Student: A valine lies among charged neighbours on the strands of this target, a PilZ domain-containing protein from Acidobacteriota.

The target sequence is: MPVKASWIDEESGKKVNVLGTTENIGESSALVNLEVLPPVGSEVKLRILEEEKTIIEVSTKVIRVERDPSKPLAALSVLVNLKKWKDVAMEAAQKWVTRHWQLNYEEEWVN

The starting nanobody is: QVQLQESGGGLVQAGGSLRLSCAASGSYSSSYFMTWYRQAPGKQREWVATMNSEGDTAYASSVEGRFTLSRDNAKNTVYLQMNSLKPEDTAVYYCNLDTEDADYWGQGTQVTVSS

This is the structural model for those sequences.
């Protein structure tokens, strides 16, 4: 899912806004691909987008980052809006199952 | 347009308490975060605590158990109750309103904790 991540740069005090995508969503966590990685331990506002609209906003803490230049990842622990986050995680898991079935059929037809 | 006004800062002895207020005026979305940050001279700006529009809260580990967020929806004001203050809590405290479209900052309120 497309995301927008925001945090306050600790040195400048200015807001950083970064686009990315979810790699994985857990009940209280997200693994996100971001164009720029936040500092470990920082607070990041994460917005999940659907059709360019924010469907949920959460406050998270950066647990770790993976600095692969081809796929930079941030592992986030959800702090605020956790109850709504669990609903999004459940819905995403449902959509993944449905999409997995659809992609399997489509791939067979294309080939 | 939104304006934020912090108040309640001052000088207090270690172990004392203060209550900061962040009053918001203007029109903004119903989905937002109200966040306190602080910055001591020569230090980086530090996240302190966050509250969402539904009243859920989270705290930095350095203040958890000592600081408490609360909200008065009728006044559009978020409060930071600071107990058991330490000299390390000395800083300018800023409130931030983060909406989907923009973020807004107050001017800051000085908190000084003497030993």

How does the binder meet that valine and its surroundings?

Tutor: The structures are modelled, so every binding effect is a prediction rather than a measurement. Numbering runs sequentially along each chain, without an antibody scheme. The valine is target Val80, and binder Phe33 in CDR1 and Asn52 in CDR2 rest against it. In CDR3, binder Asp98 pairs with target Lys15 and Arg47, while framework aromatics cover target Ile8, Glu43 and Leu79. Each trial alters the best design so far, called the template.

Student: Would you expect p.Asp98Glu, lengthening the acid that bridges target Lys15 and Arg47, to help engagement?

Tutor: No, predicted engagement seems unaffected, and the template stays. Glutamate keeps both salt bridges and adds hydrogen bonds to target Ser6 and Arg47, while binder Asn52 loses its bond to target Asn81. Gains and losses may cancel.

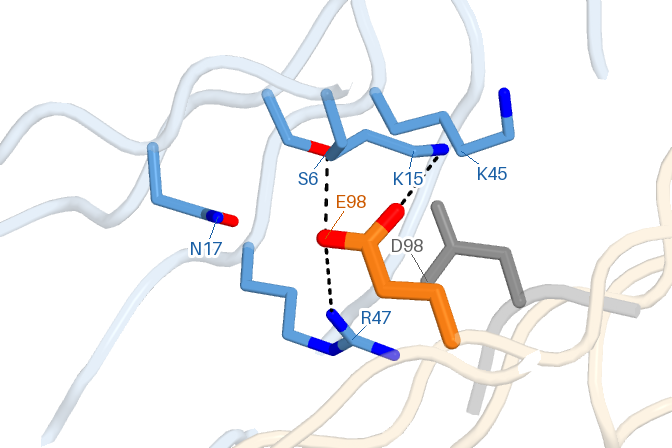
The p.Asp98Glu site, with the old side chain gray, the new one orange and target residues, including Ser6, Lys15 and Arg47, blue. These views use one predicted model apiece and draw its polar contacts as dashes; a bond that most other predictions lack is treated as absent in the text.

Student: Binder Tyr32 grazes target Glu57, binder Asn52 meets target Val80 and Asn81, and binder Asp103 pairs with target Lys15. Is binding gained or reduced with p.Tyr32Thr + p.Asn52Arg + p.Asp103Arg?

Tutor: Greatly reduced, in the prediction, and no reliable pose emerges. Arginine facing target Lys15 could be repelled, but the blame cannot be divided.

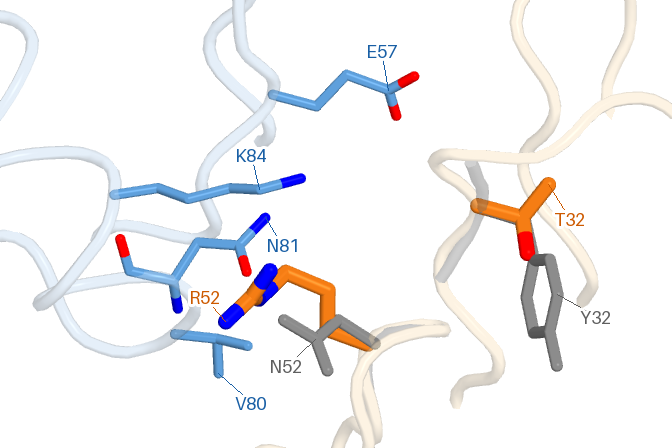
The p.Asn52Arg and p.Tyr32Thr substitutions laid onto the template's pose, with target Glu57, Val80, Asn81 and Lys84.

Student: Binder Glu54 in CDR2 forms a salt bridge with target Lys84, while binder Tyr32 and Ala102 brush target Glu57 and Lys15. True or false: p.Tyr32Pro + p.Glu54Asp + p.Ala102Gly changes binding very little.

Tutor: False; predicted binding improves, and this becomes the template. Binder Pro32 and Asp54 make no lasting contact, Gly102 stays marginal, and binder Thr50 settles against target Val80. Altered loop shape may be responsible, though no single substitution can take credit.

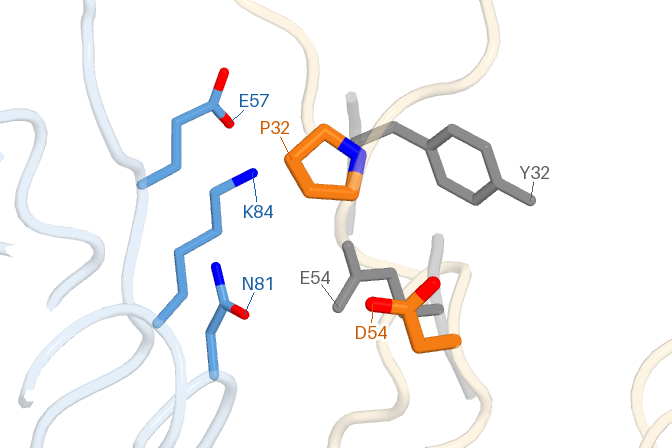
The p.Glu54Asp and p.Tyr32Pro sites with target Glu57, Asn81 and Lys84.

Student: Binder Thr57 in CDR2 skims target Leu79 and Val80. Would you expect p.Thr57Ser to help?

Tutor: Yes, it is predicted to help, and it is carried forward. Serine only grazes Val80, but neighbouring binder Asp56 now leans on that valine and hydrogen-bonds to the backbone of target Asn81. Removing a methyl group may let the loop settle differently.

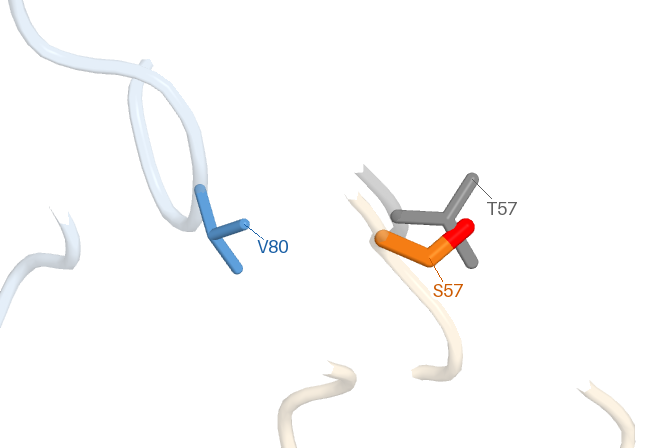
The p.Thr57Ser site with target Val80.

Student: Next door, binder Ala58 sits against target Leu79. Is binding gained or reduced with p.Ala58Tyr?

Tutor: Sharply reduced, by prediction. There is no dependable pose to inspect, but a space that suits a methyl group plausibly cannot hold an aromatic ring.

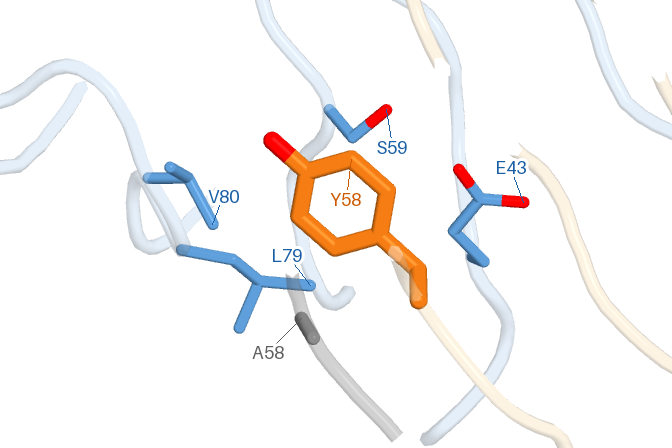
The p.Ala58Tyr site with target Glu43, Ser59, Leu79 and Val80.

Student: Binder Ser57 grazes target Val80, binder Glu100 hydrogen-bonds to target Thr54, and binder Asp103 lies against target Lys15. True or false: p.Ser57Thr + p.Glu100Leu + p.Asp103Ser makes little difference.

Tutor: False; modelled binding deteriorates severely, leaving the pose uncertain. This reverses a helpful substitution and removes two CDR3 acids near a basic patch, and any of these could contribute.

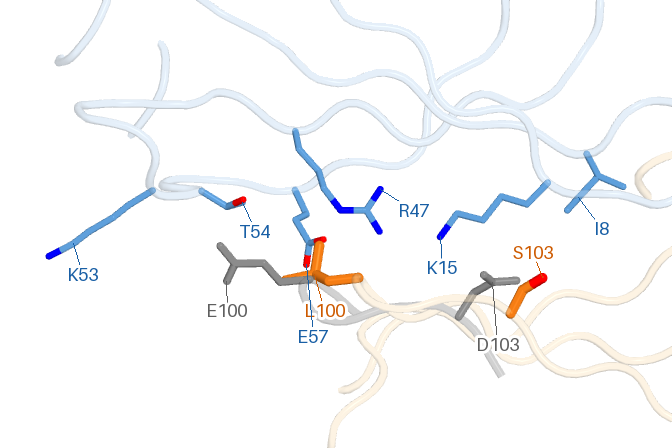
The p.Glu100Leu and p.Asp103Ser sites with target Lys15, Arg47, Thr54 and Glu57.

Student: Binder Thr50 in CDR2 now lightly touches target Glu43, Lys45, Ser59 and Val80. Should p.Thr50Glu help engagement?

Tutor: No, it is expected to hinder it greatly. Glutamate hydrogen-bonds to Ser59 but brings its charge close to Glu43, and binder Thr35 loses its bond to target Lys45. Repulsion and crowding probably outweigh the new bond.

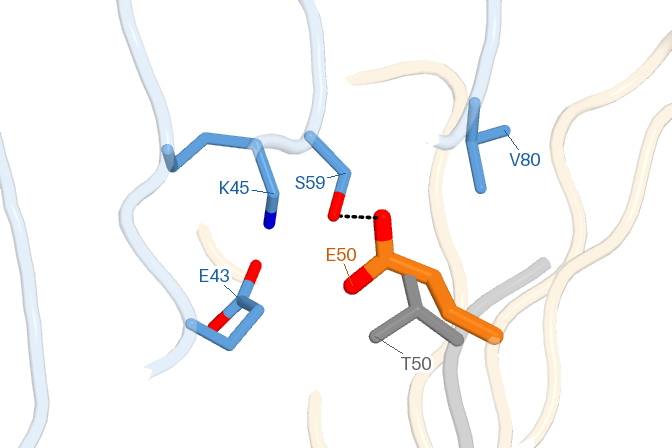
The p.Thr50Glu site with target Glu43, Lys45, Ser59 and Val80.

Student: Among those same neighbours, is binding gained or reduced with the smaller p.Thr50Ser?

Tutor: Predicted binding is again much reduced. Serine no longer reaches target Lys45, and binder Thr35 loses its bond there, although hydrogen bonds appear elsewhere. Charge and bulk cannot explain this one, which suggests that threonine's branched shape matters.

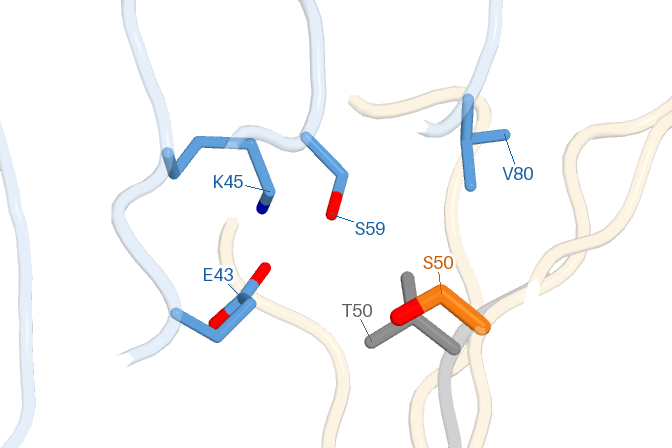
The p.Thr50Ser site with target Glu43, Lys45, Ser59 and Val80.

Student: Binder Asp98 still bridges target Lys15 and Arg47. True or false: on the present template, p.Asp98Glu changes binding very little.

Tutor: False; computed binding deteriorates. This time glutamate gives up both salt bridges and lies against target Lys45. The intervening substitutions may have repositioned the loop so that only the shorter acid fits. Tolerance in one background need not transfer to another.

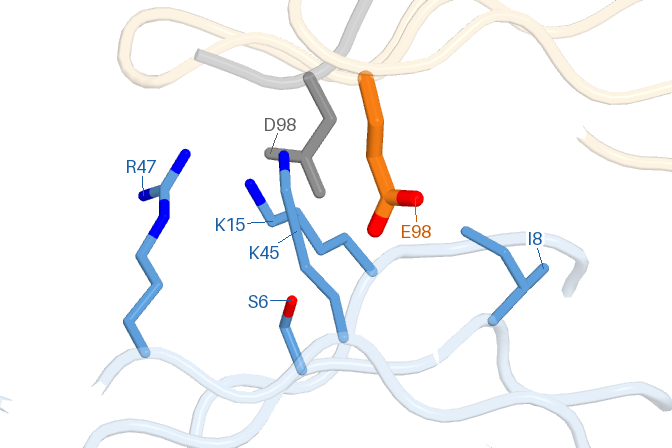
The p.Asp98Glu site with target Lys15, Lys45 and Arg47.

Student: Binder Asp103 rests on target Lys15. Would you expect p.Asp103Asn to help?

Tutor: No, the prediction is that it hinders engagement. Asparagine keeps that contact, while binder Asp98 picks up target Lys45 and binder Thr35 loses it. Since the amide is similar in size, losing negative charge beside Lys15 is a likely cost.

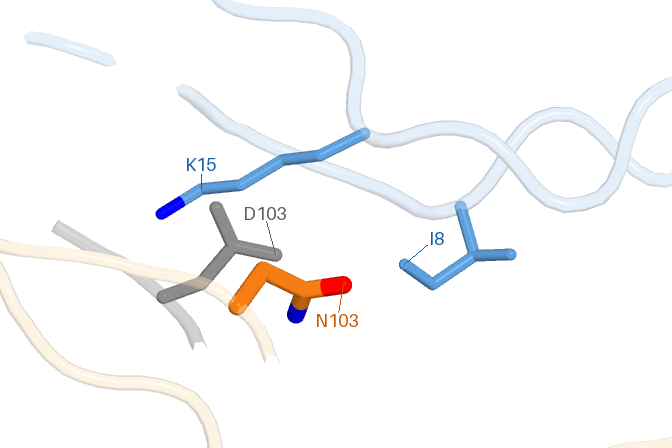
The p.Asp103Asn site with target Ile8 and Lys15.

Student: Binder Asn52 covers target Val80 and hydrogen-bonds to target Asn81. Is binding gained or reduced with p.Asn52Asp?

Tutor: Heavily reduced, as modelled. Aspartate still meets Val80 but loses the hydrogen bond, and binder Asp56 lets go of both target residues. An acid lacks the amide's hydrogen-bond donor and is probably costly to bury against valine.

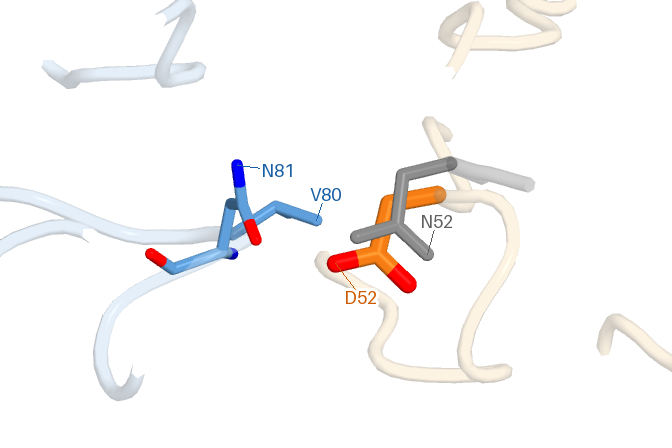
The p.Asn52Asp site with target Val80 and Asn81.

Student: Binder Phe33 spans target Lys45, Glu57, Val58 and Val80, binder Asp56 meets target Val80 and Asn81, and binder Asp98 holds its salt bridges. True or false: p.Phe33Ile + p.Asp56Trp + p.Asp98Thr changes little.

Tutor: False; predicted binding deteriorates drastically, with no trustworthy pose. Losing the central ring, adding bulk in CDR2 and removing the CDR3 charge are all plausible causes, and this trial cannot separate them.

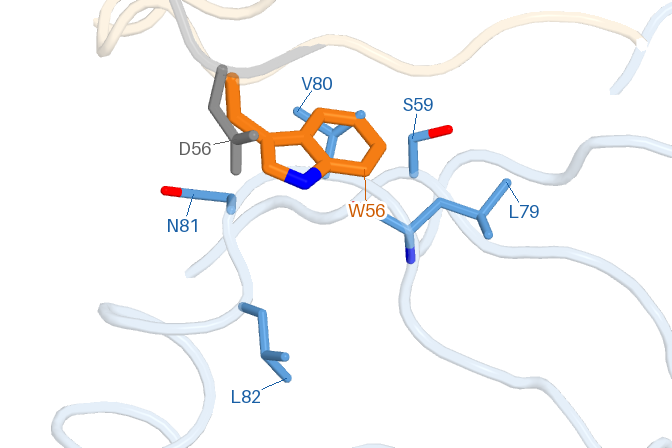
The p.Asp56Trp substitution laid onto the template's pose, with target Leu79, Val80 and Asn81.

Student: Would p.Thr50Asn help, replacing threonine's light contacts around target Glu43 and Ser59 with an amide?

Tutor: No, it is predicted to hinder engagement badly. Asparagine hydrogen-bonds to both, yet binder Asp56 loses its contacts. An acid, an amide and a smaller alcohol all fare poorly here, so fit seems to count for more than added hydrogen bonds.

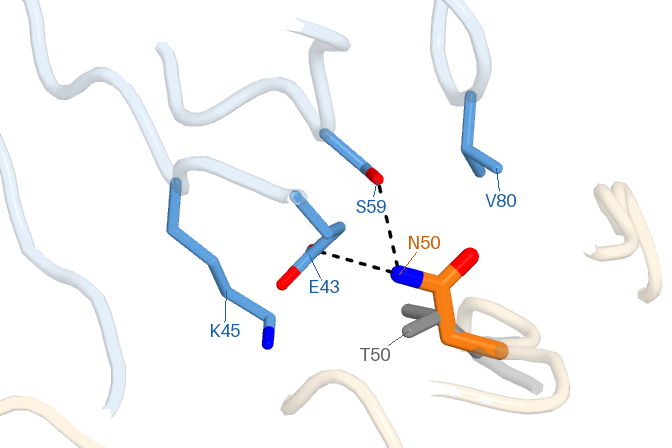
The p.Thr50Asn site with target Glu43, Lys45, Ser59 and Val80.

Student: Is binding gained or reduced with p.Ala58Gly, which removes the methyl lying on target Leu79?

Tutor: Reduced, according to the prediction. Glycine only skims target Leu79 and Val80, and new contacts elsewhere do not compensate. Together with the tyrosine result, this suggests a space that needs filling by something small.

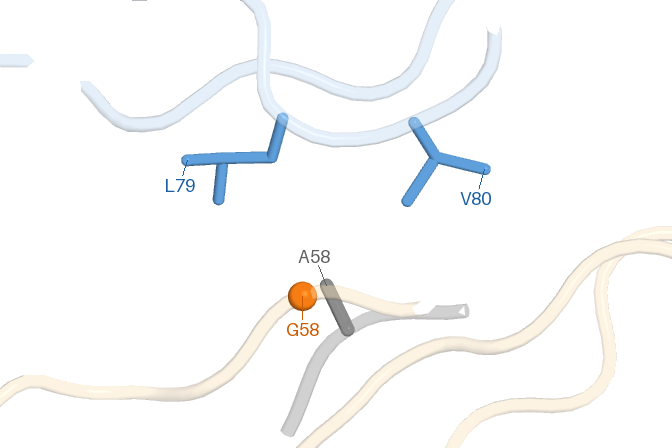
The p.Ala58Gly site with target Leu79 and Val80.

Student: Binder Ser30 in CDR1 has no persistent target contact. True or false: p.Ser30Asp changes binding very little.

Tutor: False; predicted binding improves, giving a new template. Aspartate makes no steady contact either. Binder Phe33 regains target Ser59 and binder Asp98 adds a backbone hydrogen bond with target Arg47, while binder Asp56 loses its contacts. The effect seems indirect, and the contacts do not clearly explain it.

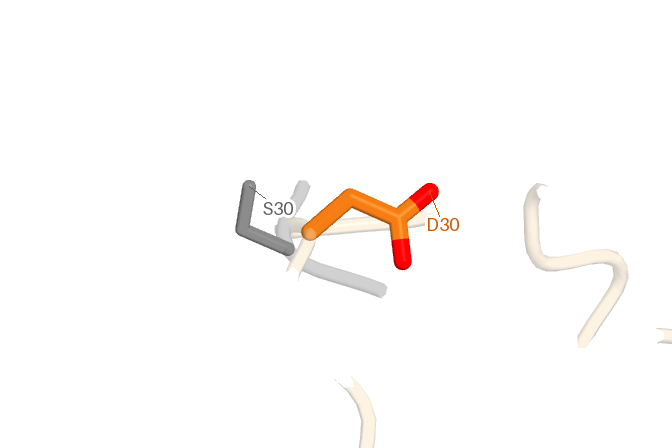
The p.Ser30Asp site, with no target residue near enough to draw.

Student: Binder Thr99 in CDR3 just brushes target Arg47. Would you expect p.Thr99Asp to help?

Tutor: No, modelled engagement seems unaffected, so the template stands. Aspartate also only brushes the arginine, forming no salt bridge, and hydrogen bonds elsewhere come and go. Merely placing an acid near a base is apparently not enough.

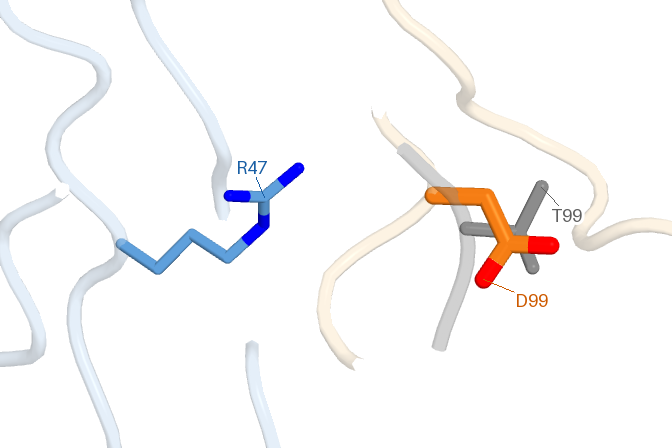
The p.Thr99Asp site with target Arg47.

Student: Which design comes out best overall?

Tutor: The one carrying p.Ser30Asp + p.Tyr32Pro + p.Glu54Asp + p.Thr57Ser + p.Ala102Gly. It is predicted to bind far better than the start, with moderate confidence in its interface.

Its sequence is: QVQLQESGGGLVQAGGSLRLSCAASGSYSDSPFMTWYRQAPGKQREWVATMNSDGDSAYASSVEGRFTLSRDNAKNTVYLQMNSLKPEDTAVYYCNLDTEDGDYWGQGTQVTVSS

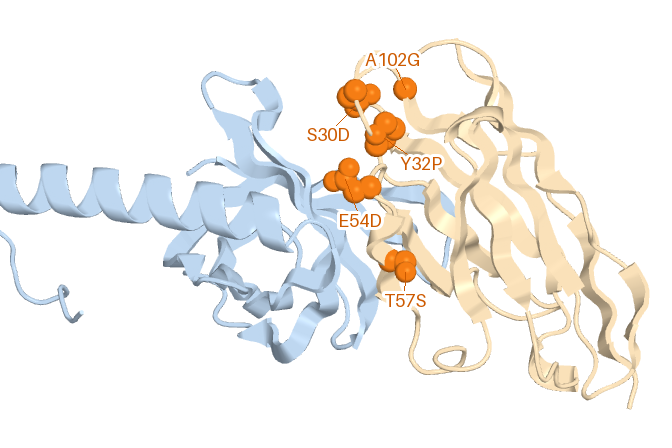
The whole final complex, with the target pale blue, the binder pale orange and side chains that differ from the start as orange spheres.

Student: So what does this target want from a binder?

Tutor: The predictions favor keeping the core. Binder Phe33 spreads its ring across the target's strands, and binder Thr35 bonds to target Lys45. In the framework, Tyr37 and Trp105 cover target Ile8, while Trp47 and Gln44 meet target Glu43 and Glu10, though none of these binder positions is varied alone. Around target Leu79 and Val80, the favored binder residues are compact and neutral: branched Thr50, the amide of Asn52 and small Ala58. Facing target Lys15 and Arg47, they are short acids, Asp98 for both and Asp103 for the lysine.

The predictions disfavor acids at binder positions 50 and 52, resizing Ala58 and neutralizing Asp103. The predicted gains come from loop positions that touch the target lightly or not at all, although binder Thr50 shows that light contact does not always mean freedom to change.